Designing an antibody Fv against Caur_2542

The target is Caur_2542, a UPF0173 metal-dependent hydrolase from Chloroflexus aurantiacus. The site consists mostly of loops, with a hydrophobic patch and a largely acidic one.

Target sequence: MATLGRNVTITLIGHGTFHLTTPEGRNILIDAWVDGNPVCPEPWKARVRENLAAIFVTHGHFDHIADLVDLARETGATVVCQYDMVPYLEGEGIPAAQLVGFNKGGTVTVADVRATMTTAHHSSTIYENGQIINLGTAAGYVLRFSNGFTVYHTGDTCVTMDMQIIGELYRPDLVILPIGDHFTMDPRQAAYALKLIGAKYAIPEHYGTFPILTGTPEALIEHCREFGVTTEVIALKPGESVS

Starting Fv sequence: VH: EVQLVQSGAEVKKPGESLRISCKGSGYSFTDYYMHWVRQAPGQGLEWMGGINPSGGSTGYNQKFQGRVTISADKSISTAYLQWSSLKASDTAMYYCARLGYDFRGPFYFDYWGQGTLVTVSS VL: AIQLTQSPSSLSASVGDRVTITCSATQKVSWMHWYLQKPGQSPQLLIYLGSNRASGVPDRFSGSGSGTDFTLKISRVEAEDVGVYYCMQAWRYPYTFGQGTKVEIK

Predicted starting complex, target first:
Amino acid sequence: MATLGRNVTITLIGHGTFHLTTPEGRNILIDAWVDGNPVCPEPWKARVRENLAAIFVTHGHFDHIADLVDLARETGATVVCQYDMVPYLEGEGIPAAQLVGFNKGGTVTVADVRATMTTAHHSSTIYENGQIINLGTAAGYVLRFSNGFTVYHTGDTCVTMDMQIIGELYRPDLVILPIGDHFTMDPRQAAYALKLIGAKYAIPEHYGTFPILTGTPEALIEHCREFGVTTEVIALKPGESVS
Amino acid sequence: EVQLVQSGAEVKKPGESLRISCKGSGYSFTDYYMHWVRQAPGQGLEWMGGINPSGGSTGYNQKFQGRVTISADKSISTAYLQWSSLKASDTAMYYCARLGYDFRGPFYFDYWGQGTLVTVSS
Amino acid sequence: AIQLTQSPSSLSASVGDRVTITCSATQKVSWMHWYLQKPGQSPQLLIYLGSNRASGVPDRFSGSGSGTDFTLKISRVEAEDVGVYYCMQAWRYPYTFGQGTKVEIK
Repeated sequence: MATLGRNVTITLIGHGTFHLTTPEGRNILIDAWVDGNPVCPEPWKARVRENLAAIFVTHGHFDHIADLVDLARETGATVVCQYDMVPYLEGEGIPAAQLVGFNKGGTVTVADVRATMTTAHHSSTIYENGQIINLGTAAGYVLRFSNGFTVYHTGDTCVTMDMQIIGELYRPDLVILPIGDHFTMDPRQAAYALKLIGAKYAIPEHYGTFPILTGTPEALIEHCREFGVTTEVIALKPGESVS
Repeated sequence: EVQLVQSGAEVKKPGESLRISCKGSGYSFTDYYMHWVRQAPGQGLEWMGGINPSGGSTGYNQKFQGRVTISADKSISTAYLQWSSLKASDTAMYYCARLGYDFRGPFYFDYWGQGTLVTVSS
Repeated sequence: AIQLTQSPSSLSASVGDRVTITCSATQKVSWMHWYLQKPGQSPQLLIYLGSNRASGVPDRFSGSGSGTDFTLKISRVEAEDVGVYYCMQAWRYPYTFGQGTKVEIK
């Protein structure tokens, strides 16, 4: 297991949900599928709620927000999301004071994290009472911690040339990206995404949770060799951390 | 066209072992979880556990943890439920059920096997 | 574990009657599913994800509700609707079923 050595702890909760402890000891989540997540370890269901400062939301699909409203209300955490999700989430019972909405290219500071919202090429909807509710466009995040460590979470997406621009502007140390195929990049596309981004580390996500998501970290590593990509792949199991 | 076909009825004595099967056809077997549901005589439905047949990972209802083993052989599209030592209280109908999901959300049992009656008596 | 309590436990209806079955959860669930087990048969999916009818299920069946309280309605009962109706949640392990509602057609 690689060692980051930068006072940031990254834990895969399951599927696309990640828990991070910042250099200043603040706890954040990226996305919120916990209680019903079939791969989330039971101890982490309680653990994600402890001293939670913020939840960053990539998009509105059920496998990313199913527990968002409950977690936000229970913990008081600040919910950081695409601007057009704010009215929906407020209507679902998240207090306005907890909501920080912004949009692609903007930067906000929440806890000790500077977060820049990036593009992601994916749908963002929720299915509720027979209606499809548009929750804006999907997003990724560049998270810059107080010690300069930088994480790029791509969100759910295909590979896109925007990733090269993001890599050049922000020089992320670590990338979190999907490899599951079917709804997102497959491992070969993800390896090419890593080529465009140029980060030192990558954590694959969004694979295996549904059996149809057939991508694997092993396939990602093989295609990294194919493209001459030197990014180190850190394949976490649910509940595993790297720090 | 999706079909789940289970093995036939079993009559056993306490202490005996047993493995029952569920063969899926009409779909890609490894694309869906397979679960087992129990129904004791005259009683309701009770979830036992399930398996991801692609990688073999399992999840169990705590009530049945350590009492049964769920497994799969993806080469023949078959899931199994197995006891190492049956008890009279294991007398029940056992269903396999495919765990469905789609763009609206997960998880619901969309297709069921015909059931396997297991009778355990002295 | 999330317990699901159905009401009523049994009922007898005439063809053409409106039937309402409720399911109450001990904790919030995002979606409720409904199954029908006809006499001597396996359970069959009727309603999934709260309000969606499974393939081949007639439009006289409808599901509604949210949070902890969910309802299955049959607008005009037919003789073929006899059996035991179960609500079910797969929001959180362990997956649980309601105790069942037996519907008889007189």

All structures and binding outcomes here are computed, not measured. Numbering runs sequentially along each chain, not by an antibody scheme. Binder residues are marked VH or VL; unmarked residues are the target's.

Initially, VH D31 and VH Y33 meet the loop from T209 to I212, the VH CDR3 loop covers W33, F62, Y127 and F210, and VL W91 and VL R92 sit by D35 and G36. Each round makes swaps in the template, the best design so far.

1. Is VH Y33S/N52W better, worse or the same for binding? Worse, the prediction says. In CDR1, VH Y33 hydrogen-bonds to the T209 backbone and rests against P211, while VH N52 in CDR2 only grazes that loop. The variant cannot be placed reliably. Serine may be too short or tryptophan too bulky, but this round cannot separate them. The template stays.

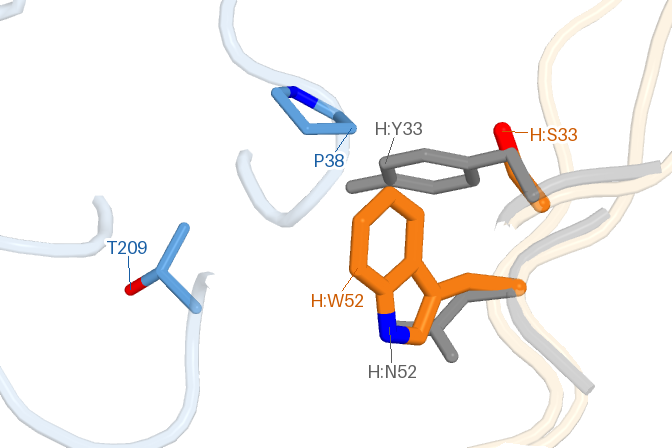
VH Y33S/N52W near target P38 and T209, with the old binder laid onto the new pose, old side chains gray, new ones orange and target residues blue. These views use one predicted model apiece and draw its polar contacts as dashes; only those that persist from model to model count as bonds in the text.

2. Would you agree or disagree that VH L99F with VL S30K/S55T makes a better binder? Agree: predicted binding is far better. In CDR1, VL S30 has no lasting contact, whereas the longer VL K30 reaches A66, and VL W91 also settles against G36. Lysine plausibly suits the acidic neighbourhood of D67 and D70. The other swaps make no steady contact, yet may share the credit. All three enter the template.

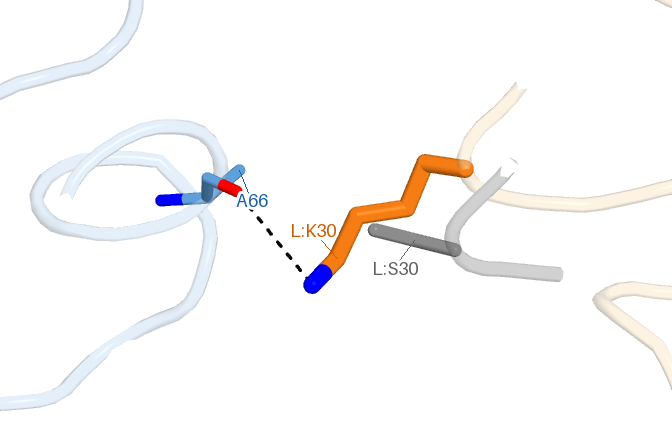
VL S30K beside target A66.

3. What do VH Y32L/Y101M/D102F and VL W91E/R92A do to complex formation? It is predicted to be strongly disfavoured. The original VH residues only brush the target, but VL W91 lies across D35, G36, A66 and D67, and VL R92 forms salt bridges with D35 and E42. No dependable pose emerges. Adding a negative charge and removing a positive one beside these acids is a likely cause, though the VH swaps may contribute. None is kept.

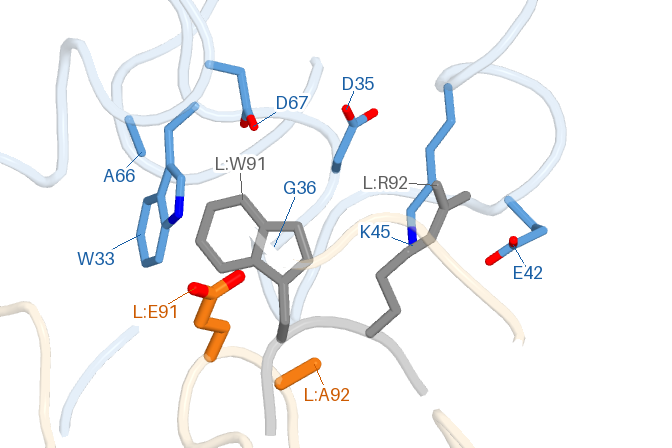
VL W91E/R92A among target D35, G36, E42, K45, A66 and D67.

4. How does VH T30I/R104F/G105M/P106V with VL R92Q compare with the template? It is predicted to bind far worse. In the template, VH R104 leans on Y127 and VH P106 on F62 and F210, while VH T30 and VH G105 are marginal. The variant's placement is too uncertain to read. Replacing glycine and proline may reshape CDR3, and glutamine cannot supply the salt bridges of VL R92. We keep the template.

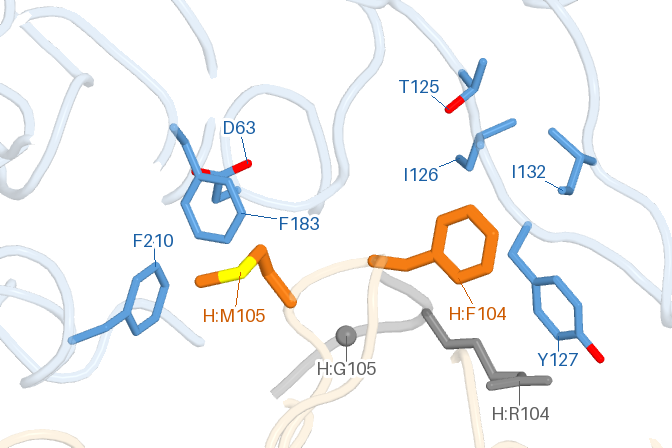
VH R104F/G105M with target D63, Y127, I132, F183 and F210.

5. Suppose someone claims that VH S57E/G59K/Q62E/Q65K/F99L improves binding: do you agree? The prediction does. None of these CDR2, framework and CDR3 positions holds a steady target contact before or after, so contacts do not explain the gain. The return to VH L99 suggests that phenylalanine there is dispensable. This becomes the template.

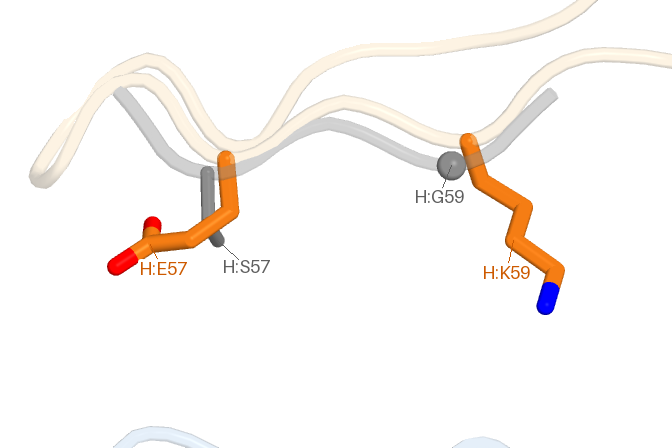
VH S57E/G59K, with no target residue close enough to draw.

6. What would you predict for VH S28T/S54N/E62Q? Complex formation is computed to be about unchanged. VH S54 skims P211 and T214, whereas asparagine hydrogen-bonds to the P211 backbone, and VH N52 gains a bond to the G208 backbone. The other swapped positions stay off the target. Such bonds may merely replace bonds to water. The template stands.

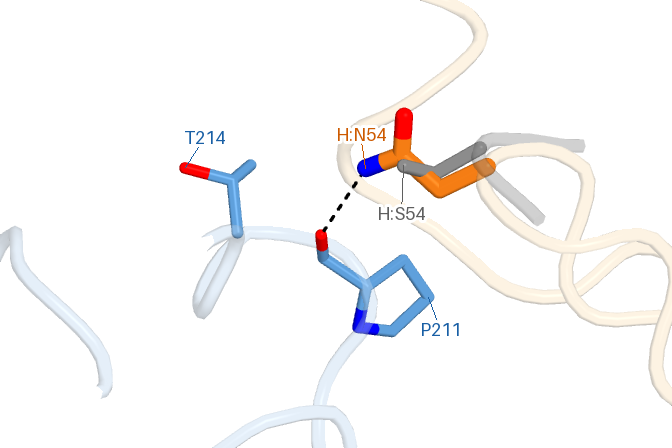
VH S54N beside target P211 and T214.

7. Is VH E62Q/K65Q with VL L49Y better, worse or the same? Far worse, as modelled. The framework positions remain out of contact. In CDR2, VL Y49 reaches Y127 where leucine does not, but the pose shifts: VH F103 loses Y127, VH D31 loses I212, VL K30 loses its hydrogen bond to the A66 backbone, and VH K59 approaches the like-charged K45. The tyrosine may compete with VH CDR3 for space. The swaps are dropped.

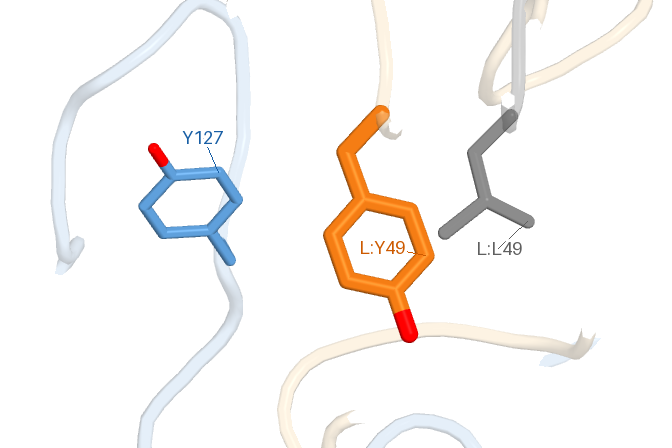
VL L49Y beside target Y127.

8. Would you agree or disagree that VH Y33L makes a better binder? Disagree: predicted binding is far worse. Leucine still touches P211 but has no hydroxyl for the T209 backbone. The binder shifts, and VH D31, VH N52 and VH F103 lose their holds on I212, P211 and Y127, respectively. This lone swap suggests that the tyrosine's ring and hydrogen bond position the wider interface. The tyrosine stays.

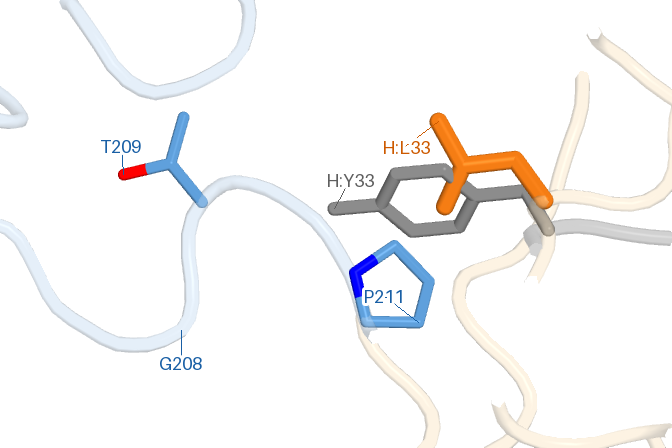
VH Y33L with target G208, T209 and P211.

9. What does VH G50E/E62Q do to complex formation? It is predicted to leave it essentially unaffected. Neither position engages the target before or after. Elsewhere, VH K59 gains a hydrogen bond to the P38 backbone and VH F103 meets I132, without evident benefit. The template is unchanged.

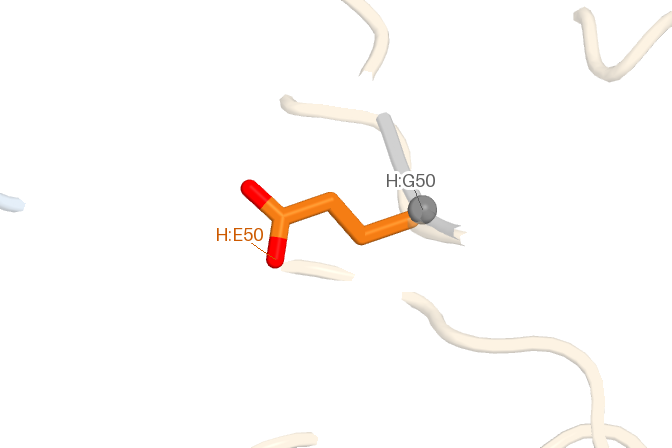
VH G50E, with no target residue within drawing range.

10. Can you tell me how VH S54Y/K65Q compares with the template? Predicted binding is about the same. The tyrosine lies against T214, which serine only skims, and the framework position makes no contact either way. The added contact brings no net gain in this pairing, so neither swap is carried forward.

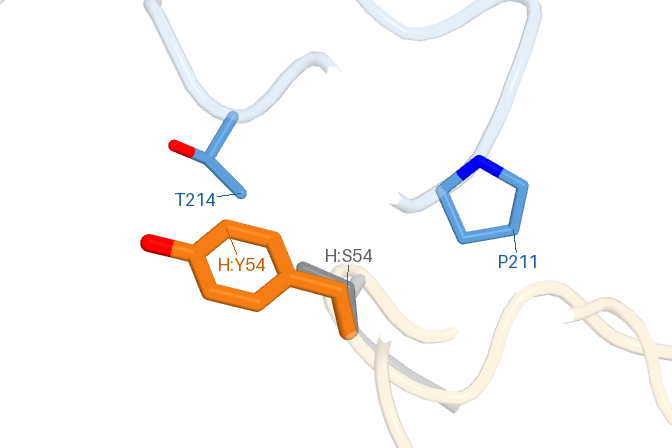
VH S54Y beside target P211 and T214.

11. Suppose the claim is that VH S54Y/G55S improves binding: do you agree? Yes, it is predicted to bind better. VH Y54 again rests on T214, while VH S55, like the glycine, has no lasting contact. Serine might steady the CDR2 turn that presents the ring, although neither swap is tested alone. Both join the template.

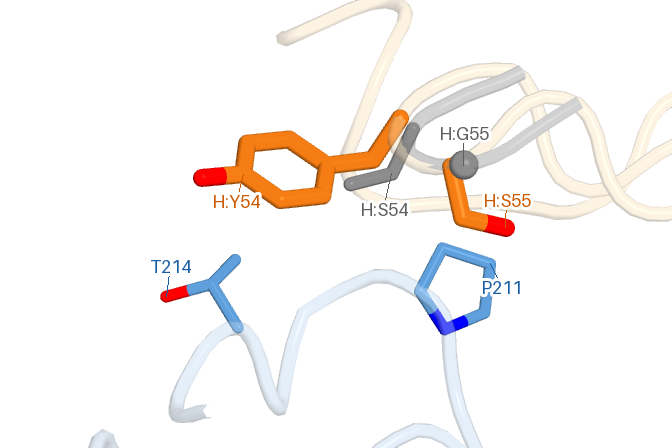
VH S54Y/G55S beside target P211 and T214.

12. What would you predict for VH D31M/D102I with VL W91N? Complex formation is computed to be strongly disfavoured. VH M31 keeps I212, adds a backbone hydrogen bond to it and reaches T214, while VH I102 gives up a faint touch on F62. VL N91, however, only grazes D35 and G36 and leaves A66 and D67. The pose shifts, VH R104 trades Y127 for H61, and VH Y33 loses its bond to T209. Losing the broad tryptophan ring is a plausible cause. The template stays.

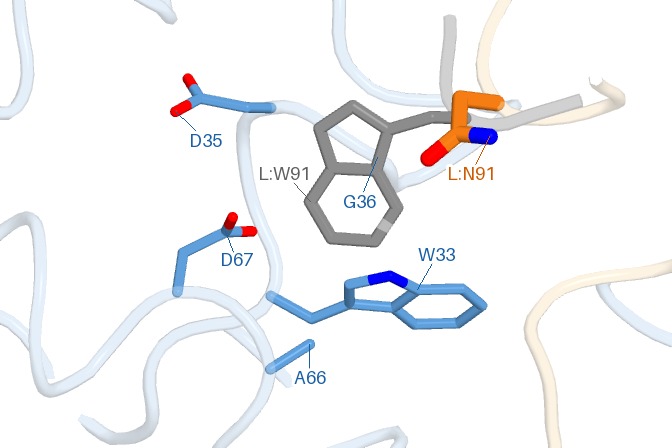
VL W91N among target W33, D35, G36, A66 and D67.

13. Is VH D31L with VL W91T better, worse or the same? Far worse, by prediction. VH L31 preserves the I212 contact. VL T91 touches D35 and makes a backbone hydrogen bond with G36, but falls short of A66 and D67. New salt bridges from VL K28 to E74 and VL K30 to D70 do not compensate. The tryptophan's breadth again seems important, though losing VH D31 may also cost something. Neither swap is kept.

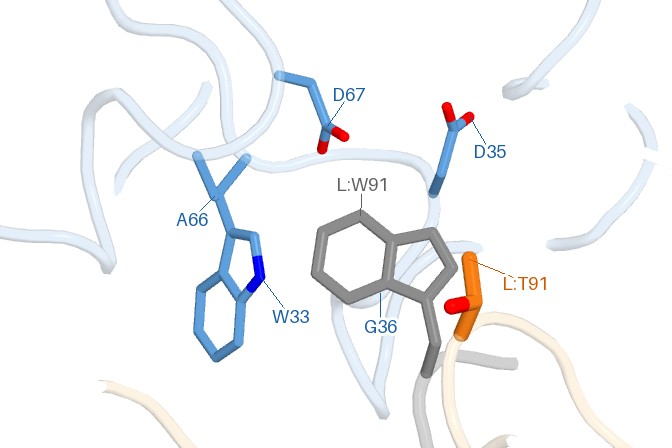
VL W91T among target W33, D35, G36, A66 and D67.

14. Would you agree or disagree that VH E62Q/K65Q makes a better binder? Disagree: predicted binding is about equal, and the template stands. Neither framework position contacts the target in either form. This points to VL L49Y as the cause of the loss in round 7, although the template has since changed a little.

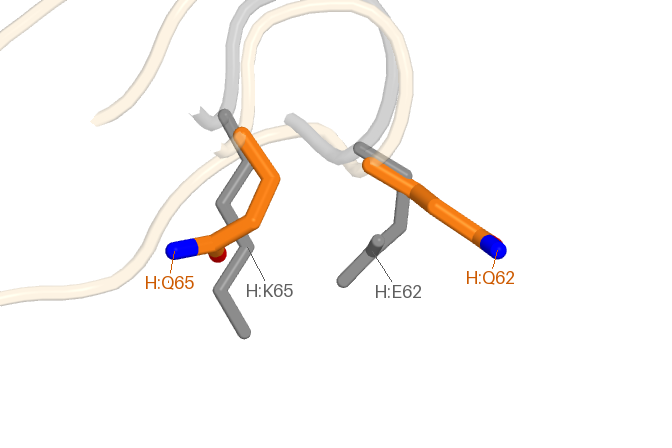
VH E62Q/K65Q, with no target residue near enough to show.

The best design is that of round 11, predicted to bind far better than the start. It carries VH S54Y/G55S/S57E/G59K/Q62E/Q65K and VL S30K/S55T.

Final sequence: VH: EVQLVQSGAEVKKPGESLRISCKGSGYSFTDYYMHWVRQAPGQGLEWMGGINPYSGETKYNEKFKGRVTISADKSISTAYLQWSSLKASDTAMYYCARLGYDFRGPFYFDYWGQGTLVTVSS VL: AIQLTQSPSSLSASVGDRVTITCSATQKVKWMHWYLQKPGQSPQLLIYLGSNRATGVPDRFSGSGSGTDFTLKISRVEAEDVGVYYCMQAWRYPYTFGQGTKVEIK

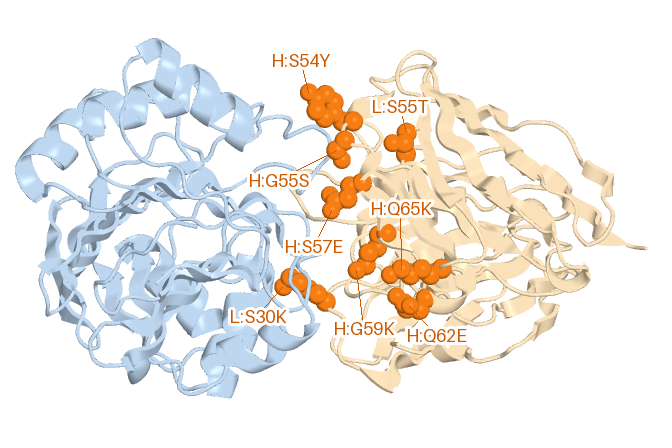
The whole final complex, with the target pale blue, the binder pale orange and side chains that differ from the start as orange spheres.

So what does this target want? Most clearly, the predictions favour VH Y33, with a ring against P211 and a hydroxyl for the T209 backbone. From grouped swaps, they also favour a broad aromatic at VL W91, spanning D35 and G36 to A66 and D67, and positive side chains around the acidic patch: VL R92 by E42, VL K28 by D70 and VL K30 on A66. They favour an intact VH CDR3, with VH F103 and VH R104 on Y127, and the nonpolar VH P106 and VH F107 over W33, P38, F62 and F210. VH Y54 on T214 is favoured together with VH S55.

The predictions argue against shrinking the aromatic anchors, adding negative charge near D35, rebuilding the VH CDR3 turn and crowding Y127 with VL L49Y. An extra contact is no guarantee of better predicted binding, especially when the established pose moves.